# Nanobody edits against adenylosuccinate lyase

Target, adenylosuccinate lyase from Flavobacteriaceae (possibly a single domain): MNTASFVQKLNQKRLNKDEILTLVELVLDKPELMHPLITTSFEQDALKTSFNASWVLDHTLRNEKTLLLPYLNLYIEGLATVQTESCLRPFAHIVQLTCIAYYKEKHFSFRQVLQKKHLETLTTLCFDWLIGEHKVATKVFAMTSLYYLGLDFLWIHPQLQGILETEIHTGTAGYQSRAKKTLDLLQKQG

Starting nanobody: QVKLEESGGGLVQAGRSLRLSCAASEHISRRSAMGWFRQAPGKERESVAVIEGRSDSTSYADSVKGRFTISRDNAKKTLYLQMNSLKPEDTAVYYCAAFRSQTDKVYSWGQGTQVTVSS

In silico complex, binder last:
Amino acid sequence: MNTASFVQKLNQKRLNKDEILTLVELVLDKPELMHPLITTSFEQDALKTSFNASWVLDHTLRNEKTLLLPYLNLYIEGLATVQTESCLRPFAHIVQLTCIAYYKEKHFSFRQVLQKKHLETLTTLCFDWLIGEHKVATKVFAMTSLYYLGLDFLWIHPQLQGILETEIHTGTAGYQSRAKKTLDLLQKQG
Amino acid sequence: QVKLEESGGGLVQAGRSLRLSCAASEHISRRSAMGWFRQAPGKERESVAVIEGRSDSTSYADSVKGRFTISRDNAKKTLYLQMNSLKPEDTAVYYCAAFRSQTDKVYSWGQGTQVTVSS
């Protein structure tokens, strides 16, 4: 399958789970499709297409996160330019996956490819997602990512703690559950 | 069970080169990475170089970047490590490994080959 045909399959009505997983198998079979998949997910003027692409991307990386490695710079730098709310949940999950691979799993390839500039960009993005008007899942992924980033950048944990202590009282149940777990982890670091 | 067999180790003077080979008994899944690890006496085994199965992305430990090159020949089911500008601190038993790219969990180790770099 060539790039144009692949992008055409993304440019349809909102895809169901089976259709998403079928496209995931195509990307696993032909990893060069990661490039058009990432760039399509950043498209701001084609909401159904970028939505489909973001979910195919997320499910692909849930399956094989190392497919991101050749495109880490493309993803992280491009992500800073995205304004599309409907794609933020899958993007924030991929950021959490990256931070967990780097800090918790200490995955060799992720630790060798990710640079300080990338981690600093992810820090900025995650704070914006946590404090801004976003869906709870995006915030949950952001606060988890910030916990791990804060093991490296020591200023993050005090800021994260302050935000969570202030906002936990007005958060949804999902926010409160993750914030409580995160605050418990922060106390153990303390 | 995938069997891995290293060759090409030996005694070599500092500044010289060696090429390690690792023969696999069968084709390695594209979901797998392959890599070289090393263990110096009294130290923990450490990652040296990795090549990913689907993307062919390569990664190196800082201590070997620019001197070592990992490569693979899928037709021969063989992994290579070209080691240039060898230093005494490169002295170790070198192991070939196959592991899940997703988790870095090794599921097959070679027996190891000794590399000794004299000053």

The site was largely helical. At the start, the binder's CDR1 faced target Asp29 and Glu64, CDR2 stretched from target Leu28 to Phe108 and Gln112, and CDR3 lay against target Lys65 and His107. Framework residues also met Phe108. Residues are numbered sequentially along each chain, not by an antibody scheme.

All structures and binding effects here were computed, not observed. Each mutant was made from, and compared with, the best design so far, called the baseline.

## 1. Position 30

With phenylalanine in place of the binder's Arg30, predicted affinity was much lower. This CDR1 arginine had formed a salt bridge with target Asp29 and a hydrogen bond to its backbone. A phenyl ring can supply neither, and the mutant could not be placed reliably.

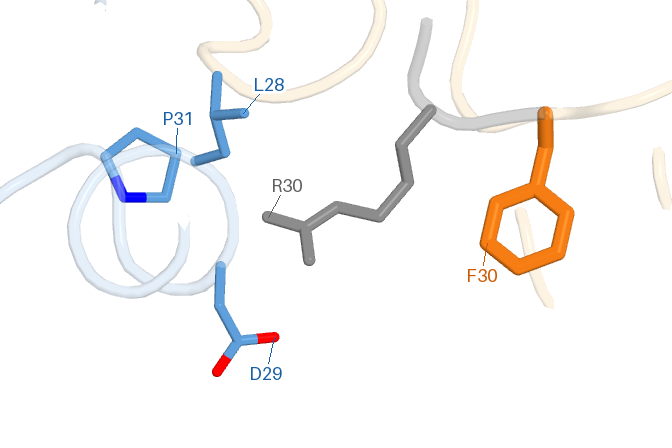
Phenylalanine in place of Arg30, overlaid on the baseline pose near target Leu28, Asp29 and Pro31, with the old side chain gray, the new one orange and target residues blue. Each close-up shows one of several predicted models, with close polar atoms joined by dashes; a bond that most other predictions lack is treated as absent in the text.

## 2. Position 59

Isoleucine in place of Ser59 came out ahead in the prediction and entered the baseline. Both CDR2 side chains lay against target Phe108, Ser109 and Gln112, but isoleucine probably buried more nonpolar surface. Binder Tyr60 and Asp62 gained hydrogen bonds to Gln112, and Arg30 to the target's Leu28 backbone, although contacts with target Leu67 and Leu69 were lost.

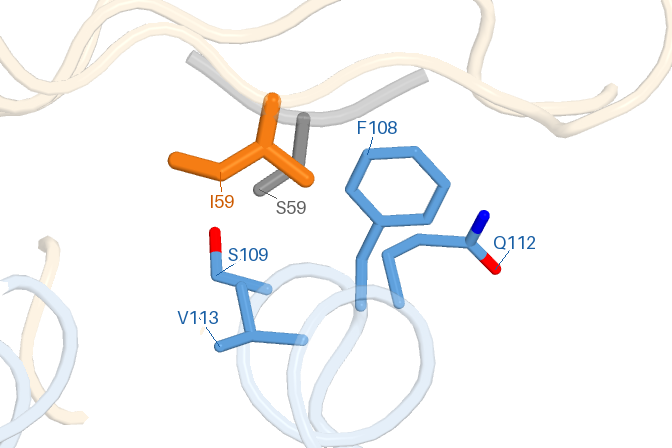
Isoleucine in place of Ser59, beside target Phe108, Ser109, Gln112 and Val113.

## 3. Positions 54 and 57

Asparagine in place of Arg54, with valine in place of Ser57, had a strongly negative predicted effect. In CDR2, Asn54 kept the hydrogen bond to the target's Leu28 backbone but lost arginine's packing against Leu28 and Glu64. Val57 met target Pro70 more fully, while binder Arg30 lost its bonds to the target backbone. Shortening residue 54 was a plausible cause, though neither edit was tested alone.

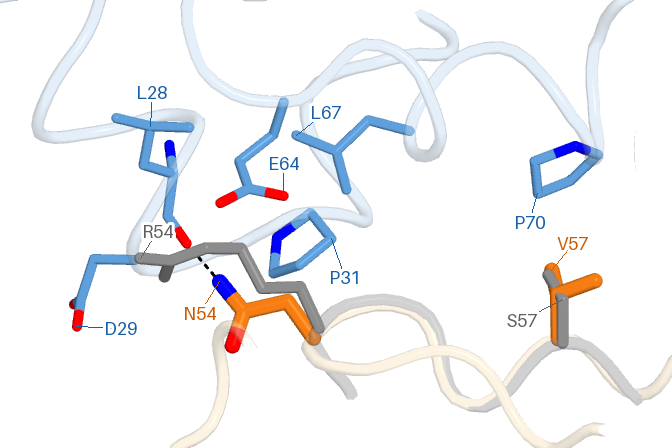
Asparagine in place of Arg54 and valine in place of Ser57, near target Leu28, Glu64 and Pro70.

## 4. Positions 54 and 102

Tryptophan in place of Arg54, plus glutamate in place of Gln102, was predicted to be very harmful. No dependable binding geometry emerged. Gln102, in CDR3, had hydrogen-bonded to the backbone of target Arg62 and Lys65. Glutamate cannot donate such bonds, and the two edits may have made the binder's charge less suited to target Glu64.

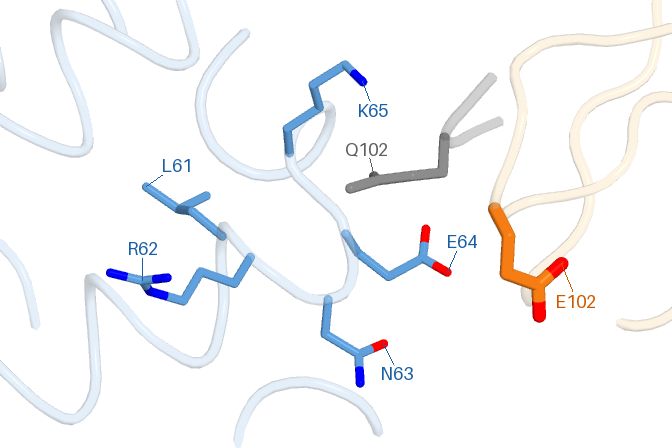
Glutamate in place of Gln102, overlaid on the baseline pose near target Arg62, Glu64 and Lys65.

## 5. Position 59

Tryptophan in place of Ile59 came out behind in the prediction. The ring reached target Leu69, Pro70 and Val113 but left Phe108 and Gln112, and binder Tyr60 and Asp62 lost their bonds to Gln112. It was probably too bulky for isoleucine's niche.

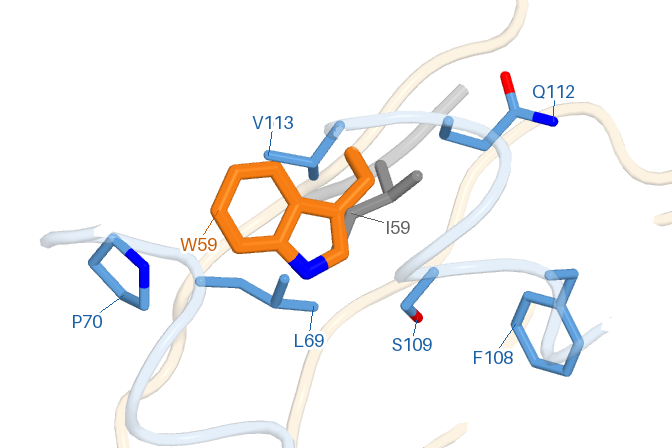
Tryptophan in place of Ile59, among target Leu69, Pro70, Phe108 and Gln112.

## 6. Positions 30 and 50

Phenylalanine in place of Arg30, combined with serine in place of Val50, lowered predicted affinity sharply. The model gave no trustworthy complex. Serine offered less nonpolar surface for target Phe108, which Val50 had touched in CDR2, but Phe30 had been very damaging alone, so serine's share was unknown.

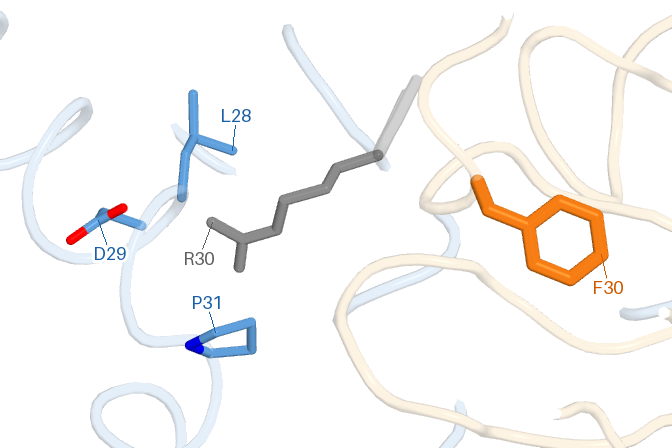
Phenylalanine in place of Arg30, overlaid on the baseline pose near target Leu28 and Asp29.

## 7. Position 30

The predicted effect of threonine in place of Arg30 was strongly negative. The mutant's position on the target was uncertain. Short and neutral, threonine presumably could not replace arginine's bonds to target Leu28 and Asp29.

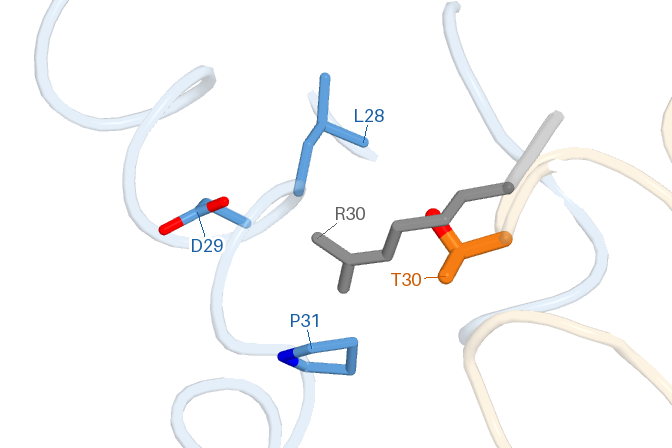
Threonine in place of Arg30, near target Leu28, Asp29 and Pro31.

## 8. Position 30

Asparagine in place of Arg30 was predicted to be harmful, though less so than threonine or phenylalanine. It made no consistent contact with the target. All three replacements lacked a long, positive side chain, suggesting that the pairing with target Asp29 mattered.

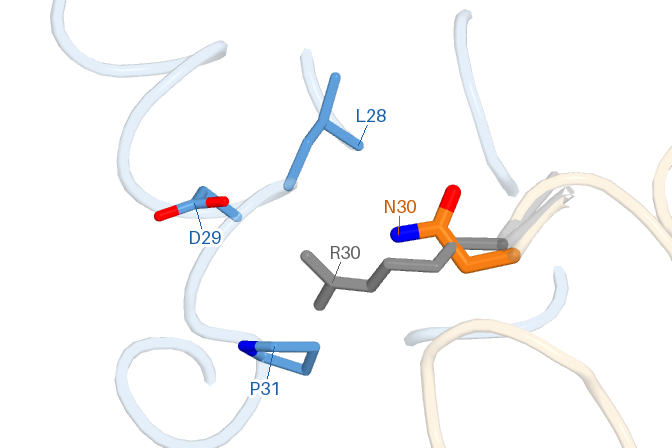
Asparagine in place of Arg30, near target Leu28, Asp29 and Pro31.

## 9. Position 104

Glycine in place of Asp104 was predicted to be harmless, with no clear gain, and the baseline stayed. The CDR3 aspartate had rested against target His107 and bonded to the Phe108 backbone, whereas glycine bonded to His107 through its own backbone. Binder Phe37 picked up Phe108 as Ser47, Val50 and Ile59 released it, so gains may have offset losses.

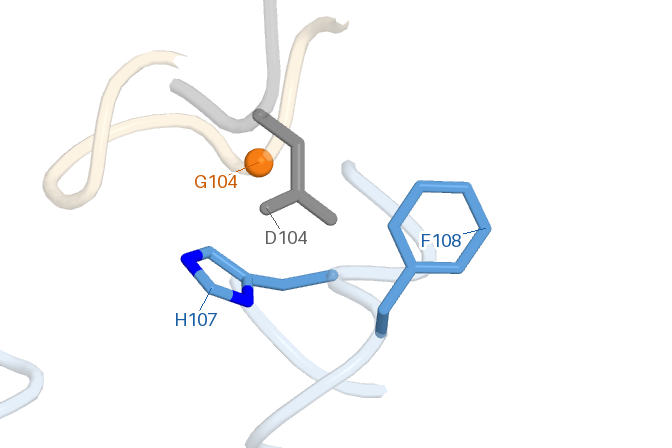
Glycine in place of Asp104, beside target His107 and Phe108.

## 10. Positions 55 and 101

With arginine in place of Ser55 and threonine in place of Ser101, the mutant fell far behind in the prediction. It could not be docked with confidence. Ser55 in CDR2 had only grazed target Leu67 and Pro70, and Ser101 in CDR3 had bonded to target His107 through its backbone. Either larger side chain might have crowded the interface.

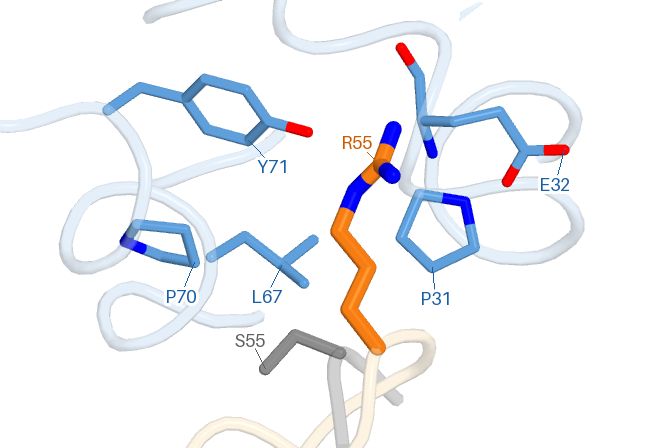
Arginine in place of Ser55, overlaid on the baseline pose near target Pro31, Leu67 and Pro70.

## 11. Positions 52 and 102

Glutamine in place of Glu52, with asparagine in place of Gln102, gave higher predicted affinity, and both were carried forward. In CDR2, Gln52 shed a negative charge while keeping the contact with target Thr66 and the hydrogen bond to Ser109. The shorter Asn102 bonded to the backbone of target Asn63 and Lys65 instead of Arg62 and Lys65, and lost glutamine's packing. The contacts did not reveal which edit helped.

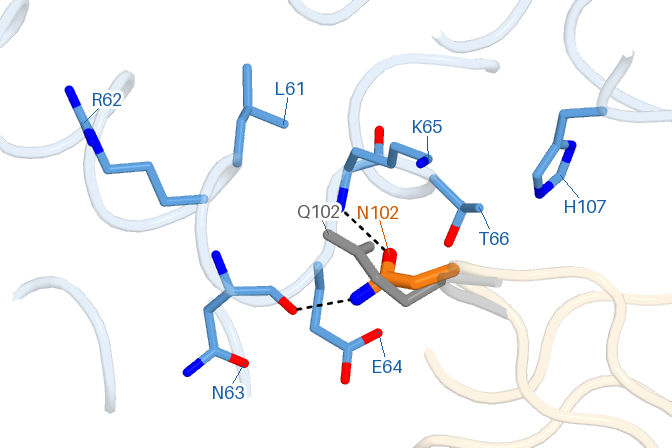
Asparagine in place of Gln102, beside target Arg62, Asn63 and Lys65.

## 12. Position 55

For alanine in place of Ser55, predicted affinity was far lower. Serine had merely brushed target Pro31 and Leu67, yet the mutant had no reliable placement. Those contacts did not explain the loss; perhaps the hydroxyl supported the shape of CDR2.

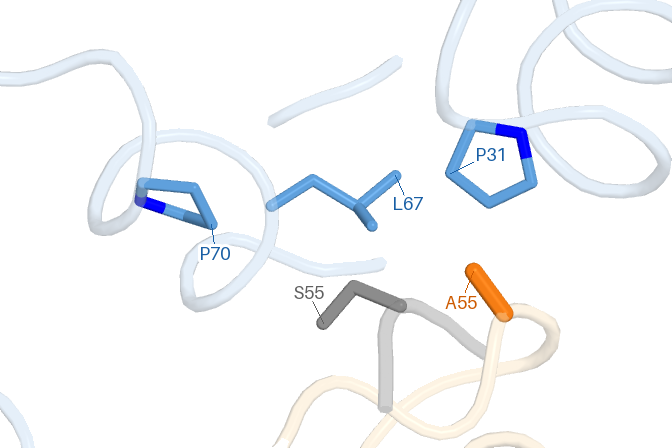
Alanine in place of Ser55, near target Pro31, Leu67 and Pro70.

## 13. Position 104

Threonine in place of Asp104 had a large negative predicted effect. It touched target His107 and Phe108 but lost aspartate's hydrogen bonds to both, while binder Ile59 and Ala61 slipped off Phe108. Since glycine had been tolerated on an earlier baseline, lost charge seemed an incomplete explanation, and threonine's branched shape may have disturbed the fit.

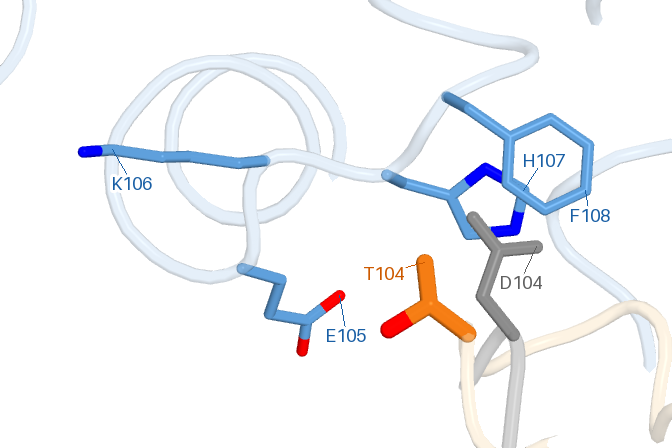
Threonine in place of Asp104, beside target His107 and Phe108.

## 14. Positions 31 and 59

Glycine in place of Arg31, together with serine in place of Ile59, came out far behind in the prediction. CDR1 lost Arg31's hydrogen bond to target Asn63, leaving glycine just skimming Glu64. Ser59 bonded to target Ser109 but gave up Gln112. Undoing the earlier isoleucine edit probably contributed, though Gly31 may have too.

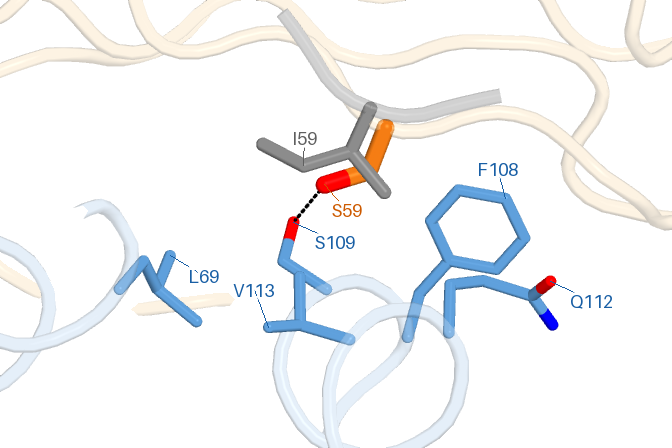
Serine in place of Ile59, beside target Phe108, Ser109 and Gln112.

## 15. Positions 31 and 57

Isoleucine in place of Arg31, plus arginine in place of Ser57, was predicted to be severely harmful. The binding mode was left unresolved. Isoleucine could not reproduce the side-chain bond to target Asn63, and arginine put a charge where serine had bordered nonpolar target Pro70. Either could have been responsible.

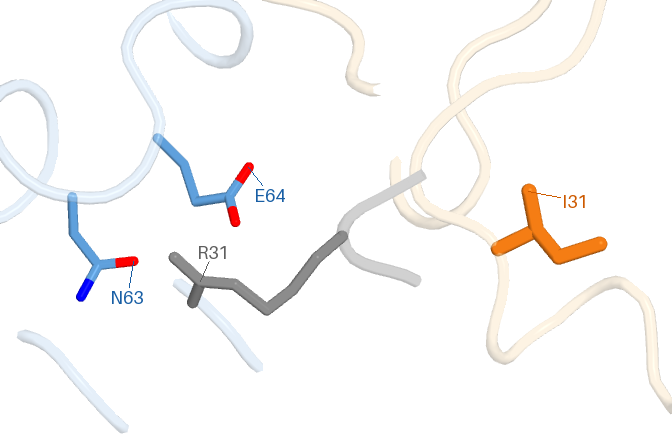
Isoleucine in place of Arg31, overlaid on the baseline pose near target Asn63 and Glu64.

## 16. Position 57

Threonine in place of Ser57 left predicted affinity essentially unchanged and was not kept. Its extra methyl group firmed up a marginal contact with target Pro70, apparently too little to matter.

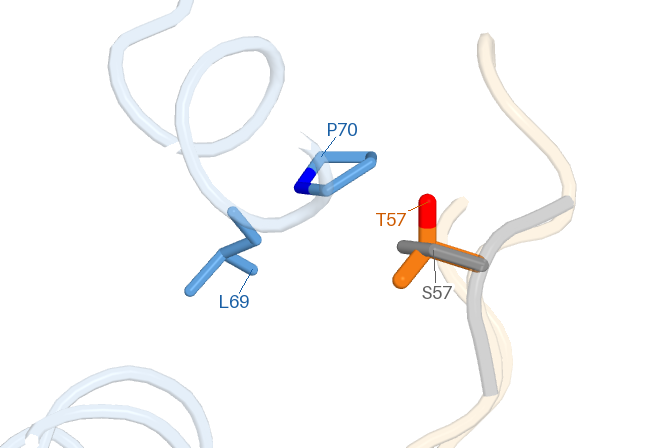
Threonine in place of Ser57, beside target Leu69 and Pro70.

## 17. Positions 52 and 55

Serine in place of Gln52 and tyrosine in place of Ser55 together had a strongly negative predicted effect. No convincing complex was obtained. Serine may have been too short to reach target Thr66 and Ser109, and tyrosine replaced a residue where even alanine had fared badly.

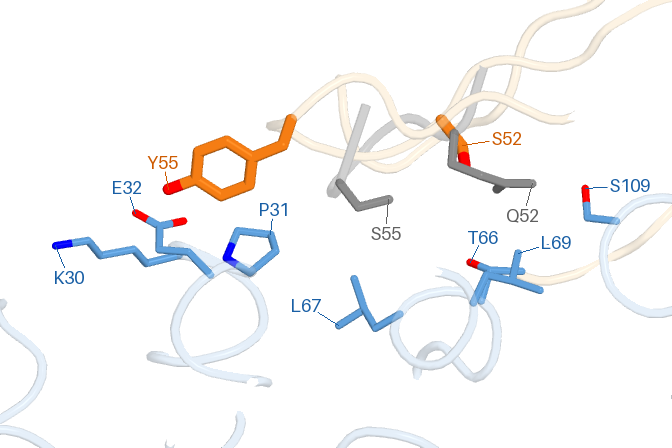
Serine in place of Gln52 and tyrosine in place of Ser55, overlaid on the baseline pose near target Pro31, Thr66, Leu67 and Ser109.

## 18. Positions 57 and 104

Phenylalanine in place of Ser57, with glutamate in place of Asp104, was predicted to be helpful, and both were kept. Where serine had hardly reached target Pro70, the ring covered nonpolar Leu69, Pro70 and Val113. The longer Glu104 retained the bonds to target His107 and the Phe108 backbone, and added packing against Phe108 and a bond to the Ser109 backbone. Both edits plausibly contributed, but neither was isolated.

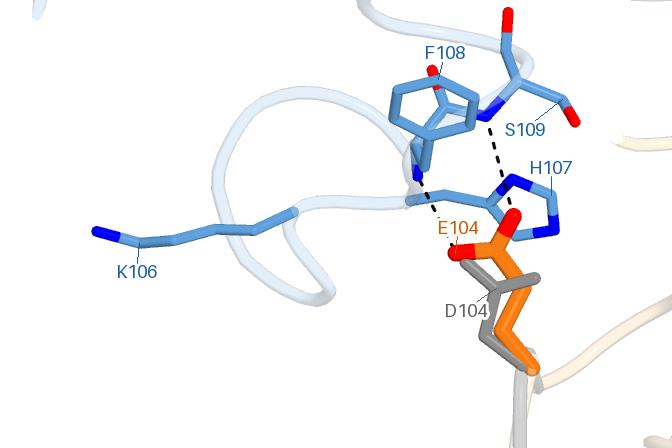
Glutamate in place of Asp104, beside target His107, Phe108 and Ser109.

## The resulting design

Mutant 18 was the best overall, carrying Gln52, Phe57, Ile59, Asn102 and Glu104. Its predicted affinity was far higher than the starting nanobody's, and its interface was modelled with confidence.

Final sequence: QVKLEESGGGLVQAGRSLRLSCAASEHISRRSAMGWFRQAPGKERESVAVIQGRSDFTIYADSVKGRFTISRDNAKKTLYLQMNSLKPEDTAVYYCAAFRSNTEKVYSWGQGTQVTVSS

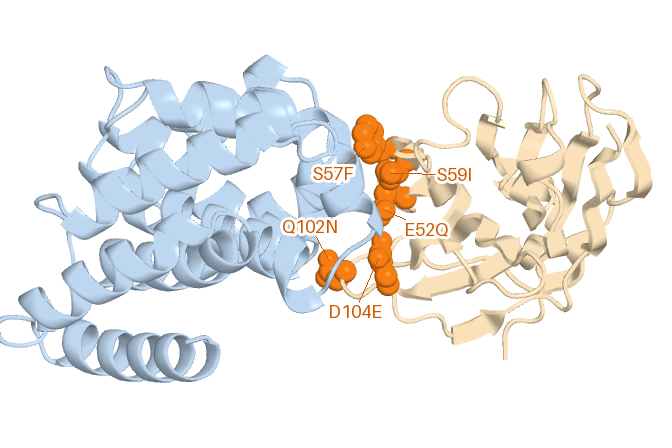
The whole final complex, with the target pale blue, the binder pale orange and side chains that differ from the start as orange spheres.

## What the target wanted

The predictions favored arginine at binder position 30, paired with target Asp29. They also supported keeping Arg31 and Arg54 near target Asn63 and Glu64, although these were only changed alongside other edits.

On the nonpolar side, the clearest preference was for medium-sized isoleucine at binder position 59, against target Phe108. The best design added an aromatic ring at 57, over target Leu69, Pro70 and Val113. Its polar contacts came from neutral amides at 52 and 102, facing target Thr66, Ser109 and the backbone around Lys65, and from glutamate at 104, facing target His107 and the adjoining backbone.

The predictions argued against neutral replacements for binder Arg30, tryptophan at 59 and threonine at 104. They also favored leaving Ser55 alone: despite its faint contacts, every mutant that replaced it fell far behind.